Student: Our target is a bacterial cupin domain protein. Where does the nanobody sit on it?

Tutor: Across a strand near the N-terminus, a histidine-rich loop and a short helix near the C-terminus. All structures and outcomes here are computed predictions, untested by experiment.

Student: Here is the target: MESFVVKRNACSHHEIFPGVHIYTAAGEAMMLSLVEFDPGAVVESHSHPHEQVGLLLEGELTFTIGDHQETVQPGDMWRIPGGVVHSAVAGDQPVKALDVFHPIREDYL

And the starting nanobody: QVQLQESGGGLVQAGGSLRLSCAAAGRTSILSGMGWFRQAPGKEREFVGTMFFKSASIYYADSVKGRFIISRDNAKNTVYLQMNSLKPEDTAVYYCAANKKISNLEEKFDYWGQGTQVTVSS

This is the structural model for those sequences.
């Protein structure tokens, strides 16, 4: 039986690139992914069918989404349609970001 | 428990194309992803690209995005790397690798092929 509250230490954890850590929990249709970047860490260009929205909690993150590149500050949000190629680069300080996926990214469980 | 075998390497002129294959055998149902790394002479092995199977997420290194295409034939447990617009800088031994838990970090891959040489002449 799954609990309603997922404590941080019960989240699924993956280091998907050097210095890029995700901590995930999912309901039926939506997934939260807390992403922690070491300074300068990179999520290489990729795409997935899942819609991704999110916000920056700490640090500075530079997104490339399709042909658009923008540096985001804490409190800024993003919305990435499914299938759109994107990448991200952390600034010179640690970064924390929260992503929400729909549908669930099963590989992140 | 899982064996990986690369094929399709060889000599090709700059601007040309080459398709690598990686066949997985054994207990392939435990695999979460497969991908490609390469090592040029005198350099460290580097990430090329990875496919995570359940989500169909595909990642590419910046140096190859737009030129290389990863695909999979699920019926044959085979992942391909289509390499287009090849450059002399792409010359390397290309390794297929697979993991049980998703990651793009070299040290997180559990199974490795022996490598196949790709040489791009100018």
């Amino acid at each position: 039986m799954e609990s309603f509250v997922v404590k941080r230490n019960a989240c699924s954890h993956h280091e998907i690139f050097p210095g890029v850590h995700i901590y995930t929990a999912a309901g039926e249709a939506m997934m939260l992914s807390l992403v922690e970047f070491d300074p300068g860490a990179v999520v290489e260009s990729h795409s997935h069918p899942h819609e991704q929205v999110g916000l920056l909690l700490e640090g500075e993150l530079t997104f490339t989404i399709g042909d658009h590149q923008e540096t985001v500050q804490p409190g800024d949000m993003w919305r990435i349609p499914g299938g759109v190629v994107h990448s991200a680069v952390a600034g010179d300080q640690p970064v924390k970001a929260l992503d929400v996926f729909h549908p669930i990214r099963e590989d992140y469980l | 428990q899982v064996q990986l075998q690369e094929s399709g390497g060889g000599l090709v002129q700059a601007g040309g194309s080459l398709r690598l294959s990686c066949a997985a055998a054994g207990r392939t149902s435990i695999l979460s992803g497969m991908g490609w790394f390469r090592q040029a002479p005198g350099k460290e092995r580097e990430f090329v690209g990875t496919m995570f199977f359940k989500s169909a997420s595909i990642y590419y290194a910046d140096s190859v995005k737009g030129r290389f295409i990863i695909s999979r034939d699920n019926a044959k447990n085979t992942v391909y790397l289509q390499m287009n617009s090849l450059k002399p800088e792409d010359t390397a031994v290309y390794y297929c690798a697979a993991n049980k838990k998703i990651s793009n970090l070299e040290e997180k891959f559990d199974y490795w092929g022996q490598g196949t040489q790709v040489t791009v002449s100018s």

Numbering is sequential along each chain, with no antibody scheme. Mutations are always in the binder, and the residues they contact are the target's.

Take Leu31 to Ile, in CDR1, where the leucine makes no lasting contact. Is predicted binding diminished in this variant?

Tutor: No, it is about the same. The isoleucine also stays clear of the target, which probably explains why. We keep the starting design.

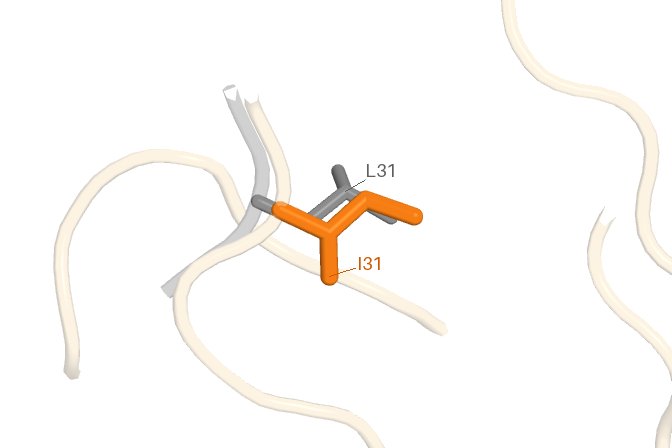
Leu31 to Ile, with the old side chain gray and the new one orange; target residues, blue in these close-ups, are too distant to appear. In every panel, a dashed line is a polar contact in that particular model; only those that persist from model to model count as bonds in the text.

Student: In CDR2, Phe52 grazes Asp107, while Tyr59 rests against Phe17 and His46 and hydrogen-bonds to Arg105 and Tyr108. Is the binder predicted to improve with Phe52 to Met and Tyr59 to Leu?

Tutor: It appears not; binding worsens sharply, and no reliable placement emerges. Leucine cannot make the tyrosine's hydrogen bonds, but two aromatic rings go at once, so either loss could be responsible.

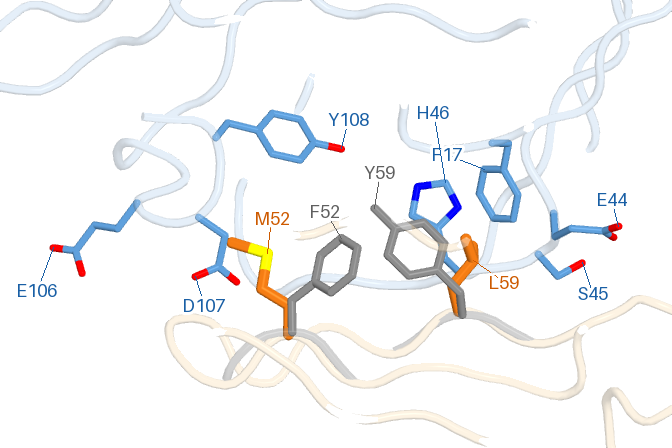
Tyr59 to Leu and Phe52 to Met, overlaid on the earlier pose near target Phe17, His46, Asp107 and Tyr108.

Student: Ser55 in CDR2 lies against Asp107, hydrogen-bonding through both side chain and backbone. Does Ser55 to Asn, with Tyr59 to Gln, make a weaker predicted binder?

Tutor: Yes, far weaker, with no dependable pose. Glutamine can hydrogen-bond but lacks a ring to lay against Phe17 and His46. The larger asparagine may also be at fault.

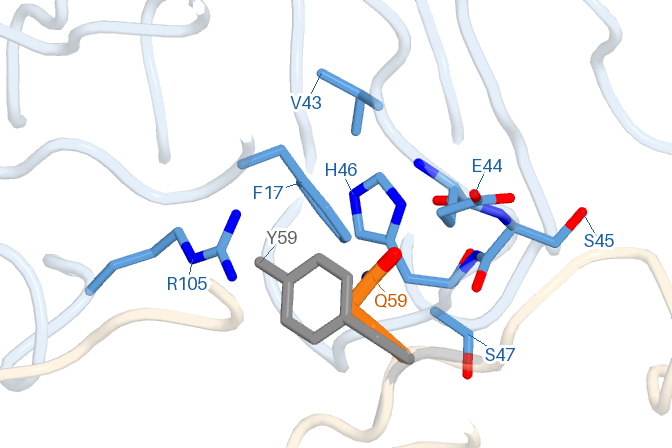
Tyr59 to Gln, overlaid on the earlier pose near target Phe17, His46 and Arg105.

Student: In CDR3, Ser103 hydrogen-bonds to the backbone of Glu15. Asn104 bonds to the backbone of Ile16, through its own backbone and its side chain, and touches Phe17. After Ser103 to Tyr and Asn104 to Leu, is the binder expected to attach better?

Tutor: No, far less well, and its position becomes uncertain. A strand's exposed backbone suits small polar partners, and I suspect these bulkier, greasier residues leave it unsatisfied.

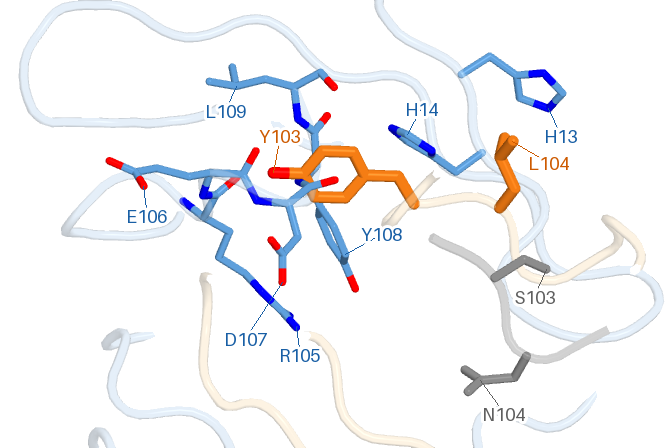
Ser103 to Tyr and Asn104 to Leu, overlaid on the earlier pose with target His13, His14 and Arg105 through Leu109.

Student: Now Phe52 to Lys alone, replacing the ring that grazes Asp107. Is predicted binding diminished?

Tutor: Yes, greatly; the nanobody finds no convincing position. A positive charge near an aspartate sounds attractive, and the slight original contact doesn't explain the loss. Perhaps the ring supports the shape of the binding loops.

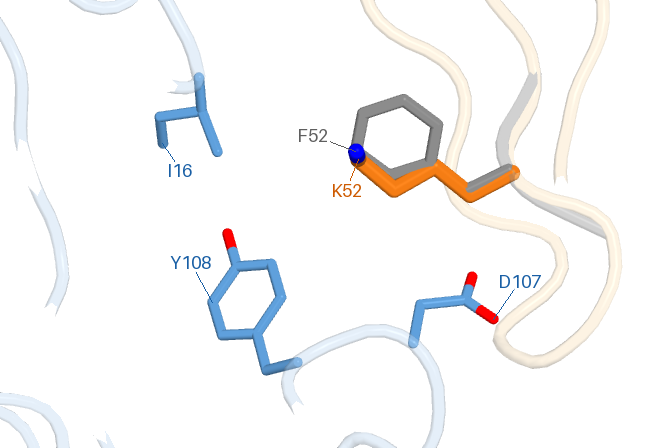
Phe52 to Lys, overlaid on the earlier pose near target Ile16, Asp107 and Tyr108.

Student: Leu105 in CDR3 covers Glu15, Ile16, Phe17 and Pro18. Is the modelled binder improved by Leu105 to Tyr, together with Tyr59 to His at the contact with Phe17 and Arg105?

Tutor: It appears not; binding is much worse and the pose unreliable. Histidine keeps a ring but may fall short of Arg105 and Tyr108, while the new tyrosine could crowd the strand.

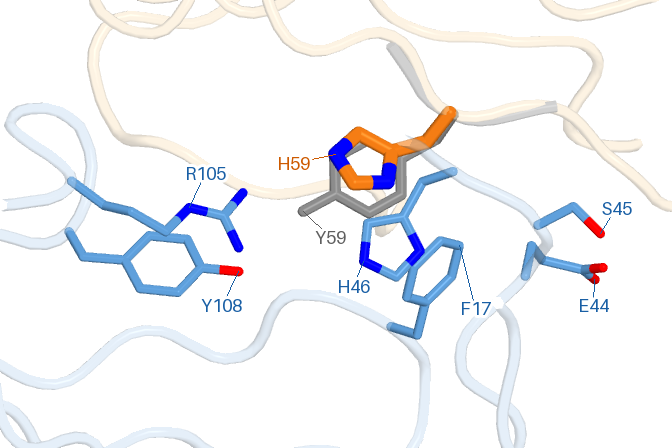
Tyr59 to His, overlaid on the earlier pose near target Phe17, His46, Arg105 and Tyr108.

Student: Lys54 in CDR2 leans on Glu106, and its backbone bonds to Asp107. Does Lys54 to Tyr, with Tyr59 to Ala, weaken predicted binding?

Tutor: Yes, severely, leaving no trustworthy pose. This removes a positive charge beside acidic residues and strips away the ring that met Phe17. Tyr59 looks important, though each of its replacements comes with another mutation.

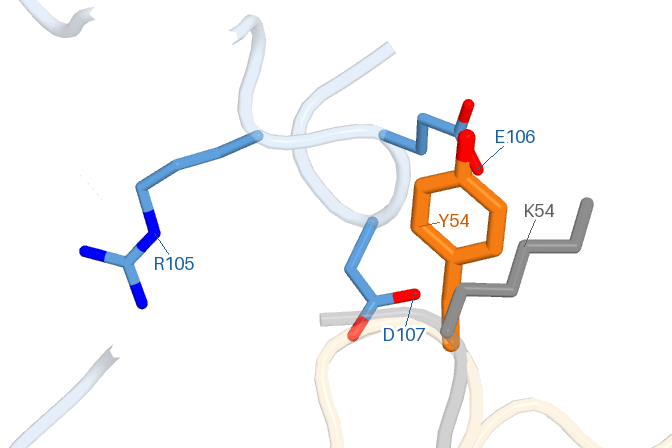
Lys54 to Tyr, overlaid on the earlier pose near target Arg105, Glu106 and Asp107.

Student: And Ser55 to Gly, at the serine that bonds to Asp107? Is the binder expected to attach better than before?

Tutor: Yes, it attaches better, and this becomes the best design so far. Gly55 only brushes His48, Pro49, His50 and Asp107. The binder's Ser57 now hydrogen-bonds to Asp107, and Lys54 rests against that aspartate instead of bonding to it. The binder's Asp62 loses a backbone bond to Glu44. Glycine's small size and flexibility may let CDR2 settle more comfortably.

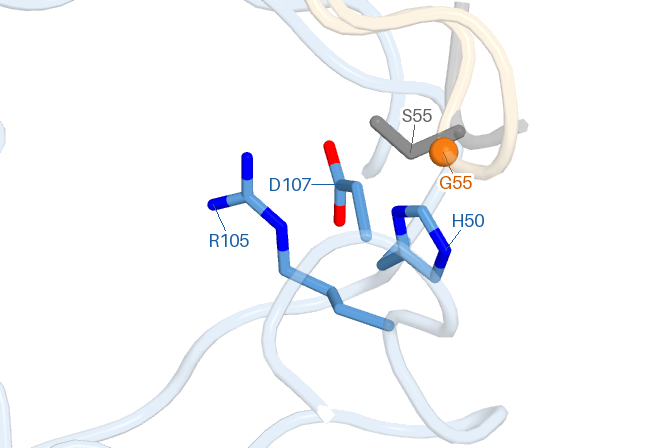
Ser55 to Gly, near target His50, Arg105 and Asp107.

Student: Building on that, Ala56 in CDR2 skims Ser47, His48 and Pro49, and Leu105 lies on Glu15, Phe17 and Pro18. Is predicted binding diminished with Ala56 to Ile and Leu105 to Val?

Tutor: No, it is enhanced, and both carry forward. Each keeps the same neighbors, so the contacts don't explain the gain or say which deserves credit. Branched hydrocarbon side chains plausibly suit both spots, each beside a target proline.

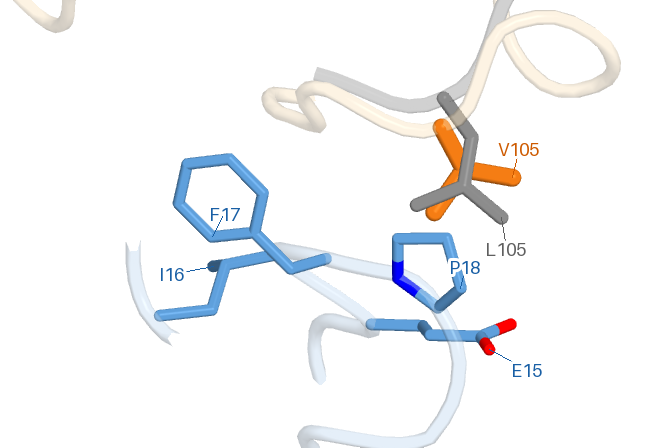
Leu105 to Val, beside target Glu15, Ile16, Phe17 and Pro18.

Student: Lys101 in CDR3 lies along His14, hydrogen-bonding to it and to the backbone of His13. Is the binder predicted to improve with Lys101 to Asp, plus Asn104 to Leu at the Ile16 contact?

Tutor: It appears not; binding worsens greatly. Aspartate is shorter and oppositely charged, so it probably cannot replace those bonds. Leucine again lacks the amide that meets Ile16's backbone, though neither mutation is isolated.

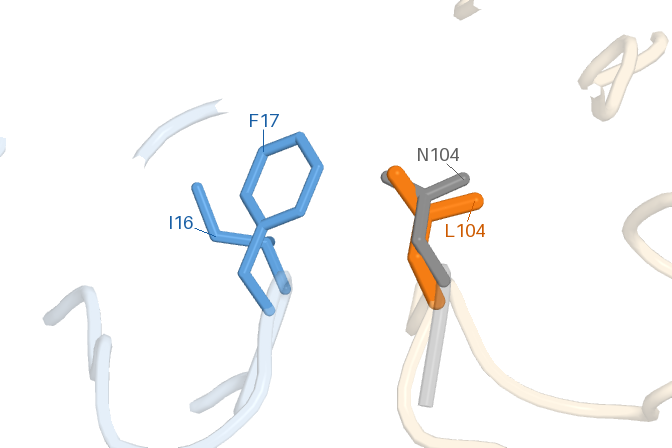
Asn104 to Leu, beside target Ile16 and Phe17.

Student: Ile102 in CDR3 nestles against His14, Asp107 and Tyr108, and Ile56 skims the loop at Pro49. Do Ile56 to Thr and Ile102 to Pro make a weaker predicted binder?

Tutor: Yes, much weaker, with no settled placement. Both shed hydrophobic surface, and proline also removes a backbone NH and may distort CDR3.

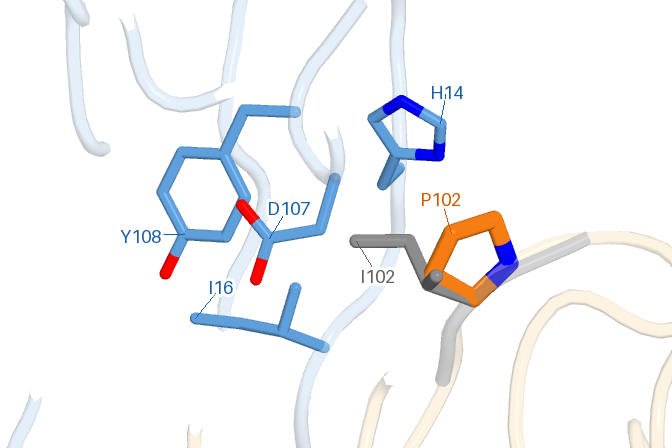
Ile102 to Pro, overlaid on the earlier pose near target His14, Ile16, Asp107 and Tyr108.

Student: Gly55 sits lightly by Pro49, His50 and Asp107. After Gly55 to Arg, with Ile102 to Val by His14 and Tyr108, is the binder expected to attach better?

Tutor: No, far less well, and the pose is doubtful. Arginine may be too big for that spot despite its complementary charge, and valine may underfill the space by Tyr108.

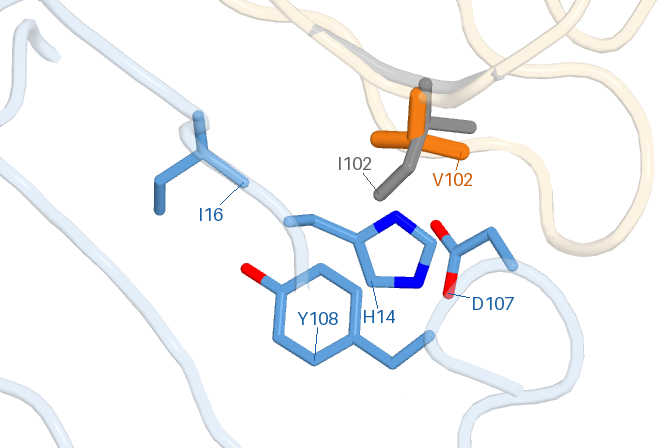
Ile102 to Val, overlaid on the earlier pose near target His14, Ile16, Asp107 and Tyr108.

Student: In the best design so far, Phe52 rests on Asp107, and Ile102 still meets His14, Asp107 and Tyr108. Is predicted binding diminished with Phe52 to Tyr and Ile102 to Leu?

Tutor: No, it is enhanced, and we keep both. Tyr52 stays against Asp107. Leu102 still touches Asp107 and Tyr108, now reaches Ile16, and hydrogen-bonds to His14 through its backbone. Meanwhile the binder's Lys54 loses touch with Asp107, and Tyr59 loses its bond to Tyr108. Keeping the ring while reshaping the hydrophobic side chain may improve the fit, but the credit can't be divided.

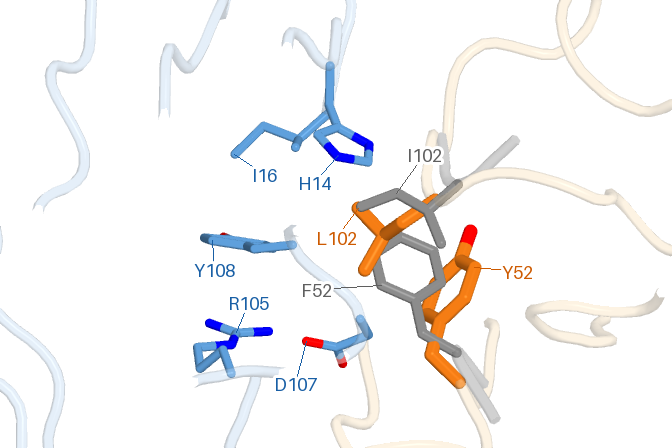
Ile102 to Leu and Phe52 to Tyr, near target His14, Ile16, Asp107 and Tyr108.

Student: Ser57 in CDR2 hydrogen-bonds to Arg105 and Asp107. Is the modelled binder improved by Ser57 to Val?

Tutor: It appears not; binding is far worse, and no credible pose remains. Valine has no hydroxyl, so it likely presses a nonpolar group against charged residues that need hydrogen-bond partners.

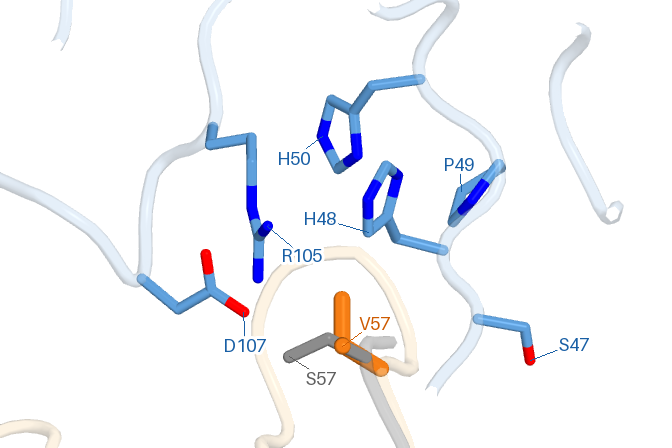
Ser57 to Val, overlaid on the earlier pose near target His50, Arg105 and Asp107.

Student: Lys54 leans on Glu106, and Ile56 skims Ser47, His48 and Pro49. Do Lys54 to Arg and Ile56 to Lys weaken predicted binding?

Tutor: Yes, drastically, and the placement is unclear. Arginine preserves the charge, so I lean toward lysine being a poor neighbor for Pro49, but arginine's broader tip could matter too.

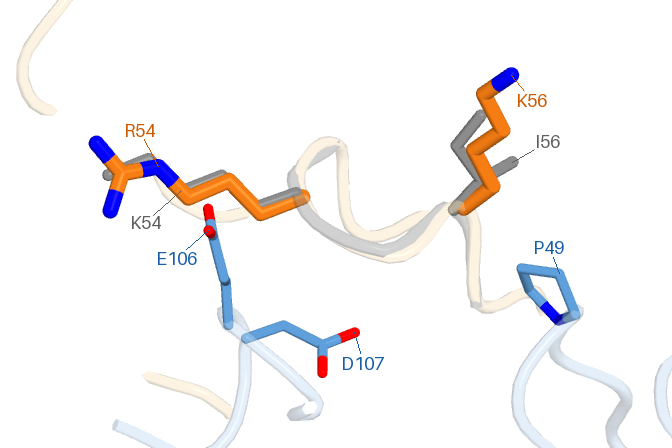
Lys54 to Arg and Ile56 to Lys, overlaid on the earlier pose near target Pro49, Glu106 and Asp107.

Student: Gly55 brushes Pro49 and His50, while Leu102 sits among His14, Ile16, Asp107 and Tyr108. After Gly55 to Trp and Leu102 to Ser, is the binder expected to attach better?

Tutor: No, much less well, without a believable pose. Tryptophan probably crowds its neighbors, and serine offers little to Ile16 and Tyr108. Either could be enough.

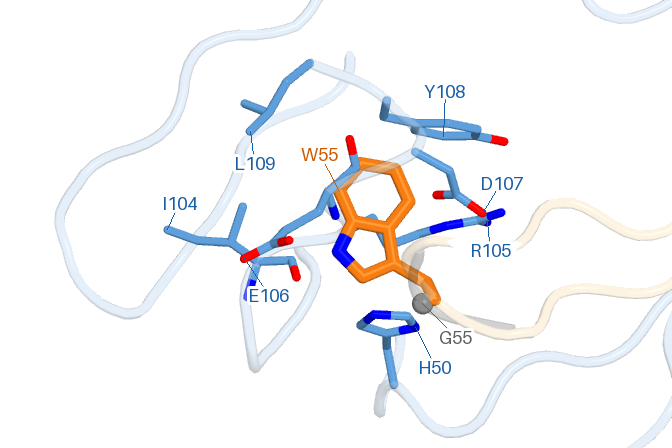
Gly55 to Trp, overlaid on the earlier pose near target His50, Arg105, Glu106 and Asp107.

Student: Which design is best overall?

Tutor: The one combining Phe52 to Tyr, Ser55 to Gly, Ala56 to Ile, Ile102 to Leu and Leu105 to Val. It is predicted to bind far better than the start, with a confidently modelled interface: QVQLQESGGGLVQAGGSLRLSCAAAGRTSILSGMGWFRQAPGKEREFVGTMYFKGISIYYADSVKGRFIISRDNAKNTVYLQMNSLKPEDTAVYYCAANKKLSNVEEKFDYWGQGTQVTVSS

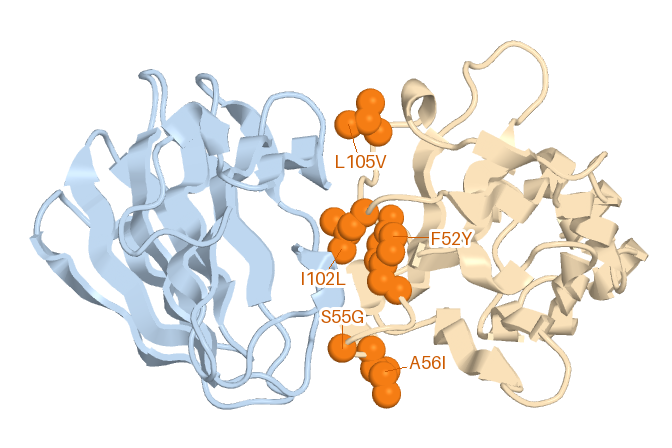
The final complex, with the target pale blue, the binder pale orange and the changed side chains as orange spheres.

Student: So what does this target want from a binder?

Tutor: In CDR2, the predictions favor an aromatic ring at 52, glycine at 55, and Ser57's hydroxyl between the target's Arg105 and Asp107. The best design also has Lys54 by Glu106, hydrophobic Ile56 by Pro49, and Tyr59 against Phe17, His46 and Arg105.

In CDR3, they favor polar Lys101, Ser103 and Asn104 bonding to the backbone of the target's strand, leucine at 102 against Ile16 and Tyr108, and a compact hydrophobe at 105. The binder's Ile58 and Tyr60 pair backbones with the target's Ser47 and Ser45, supported by framework residues Phe47, Asp62 and Lys65, though none of these is varied.

The clearest things to avoid are lysine at 52 and valine at 57. Paired mutations also argue, less firmly, against bulk at 55, a smaller residue at 102, and giving up Tyr59 or Asn104.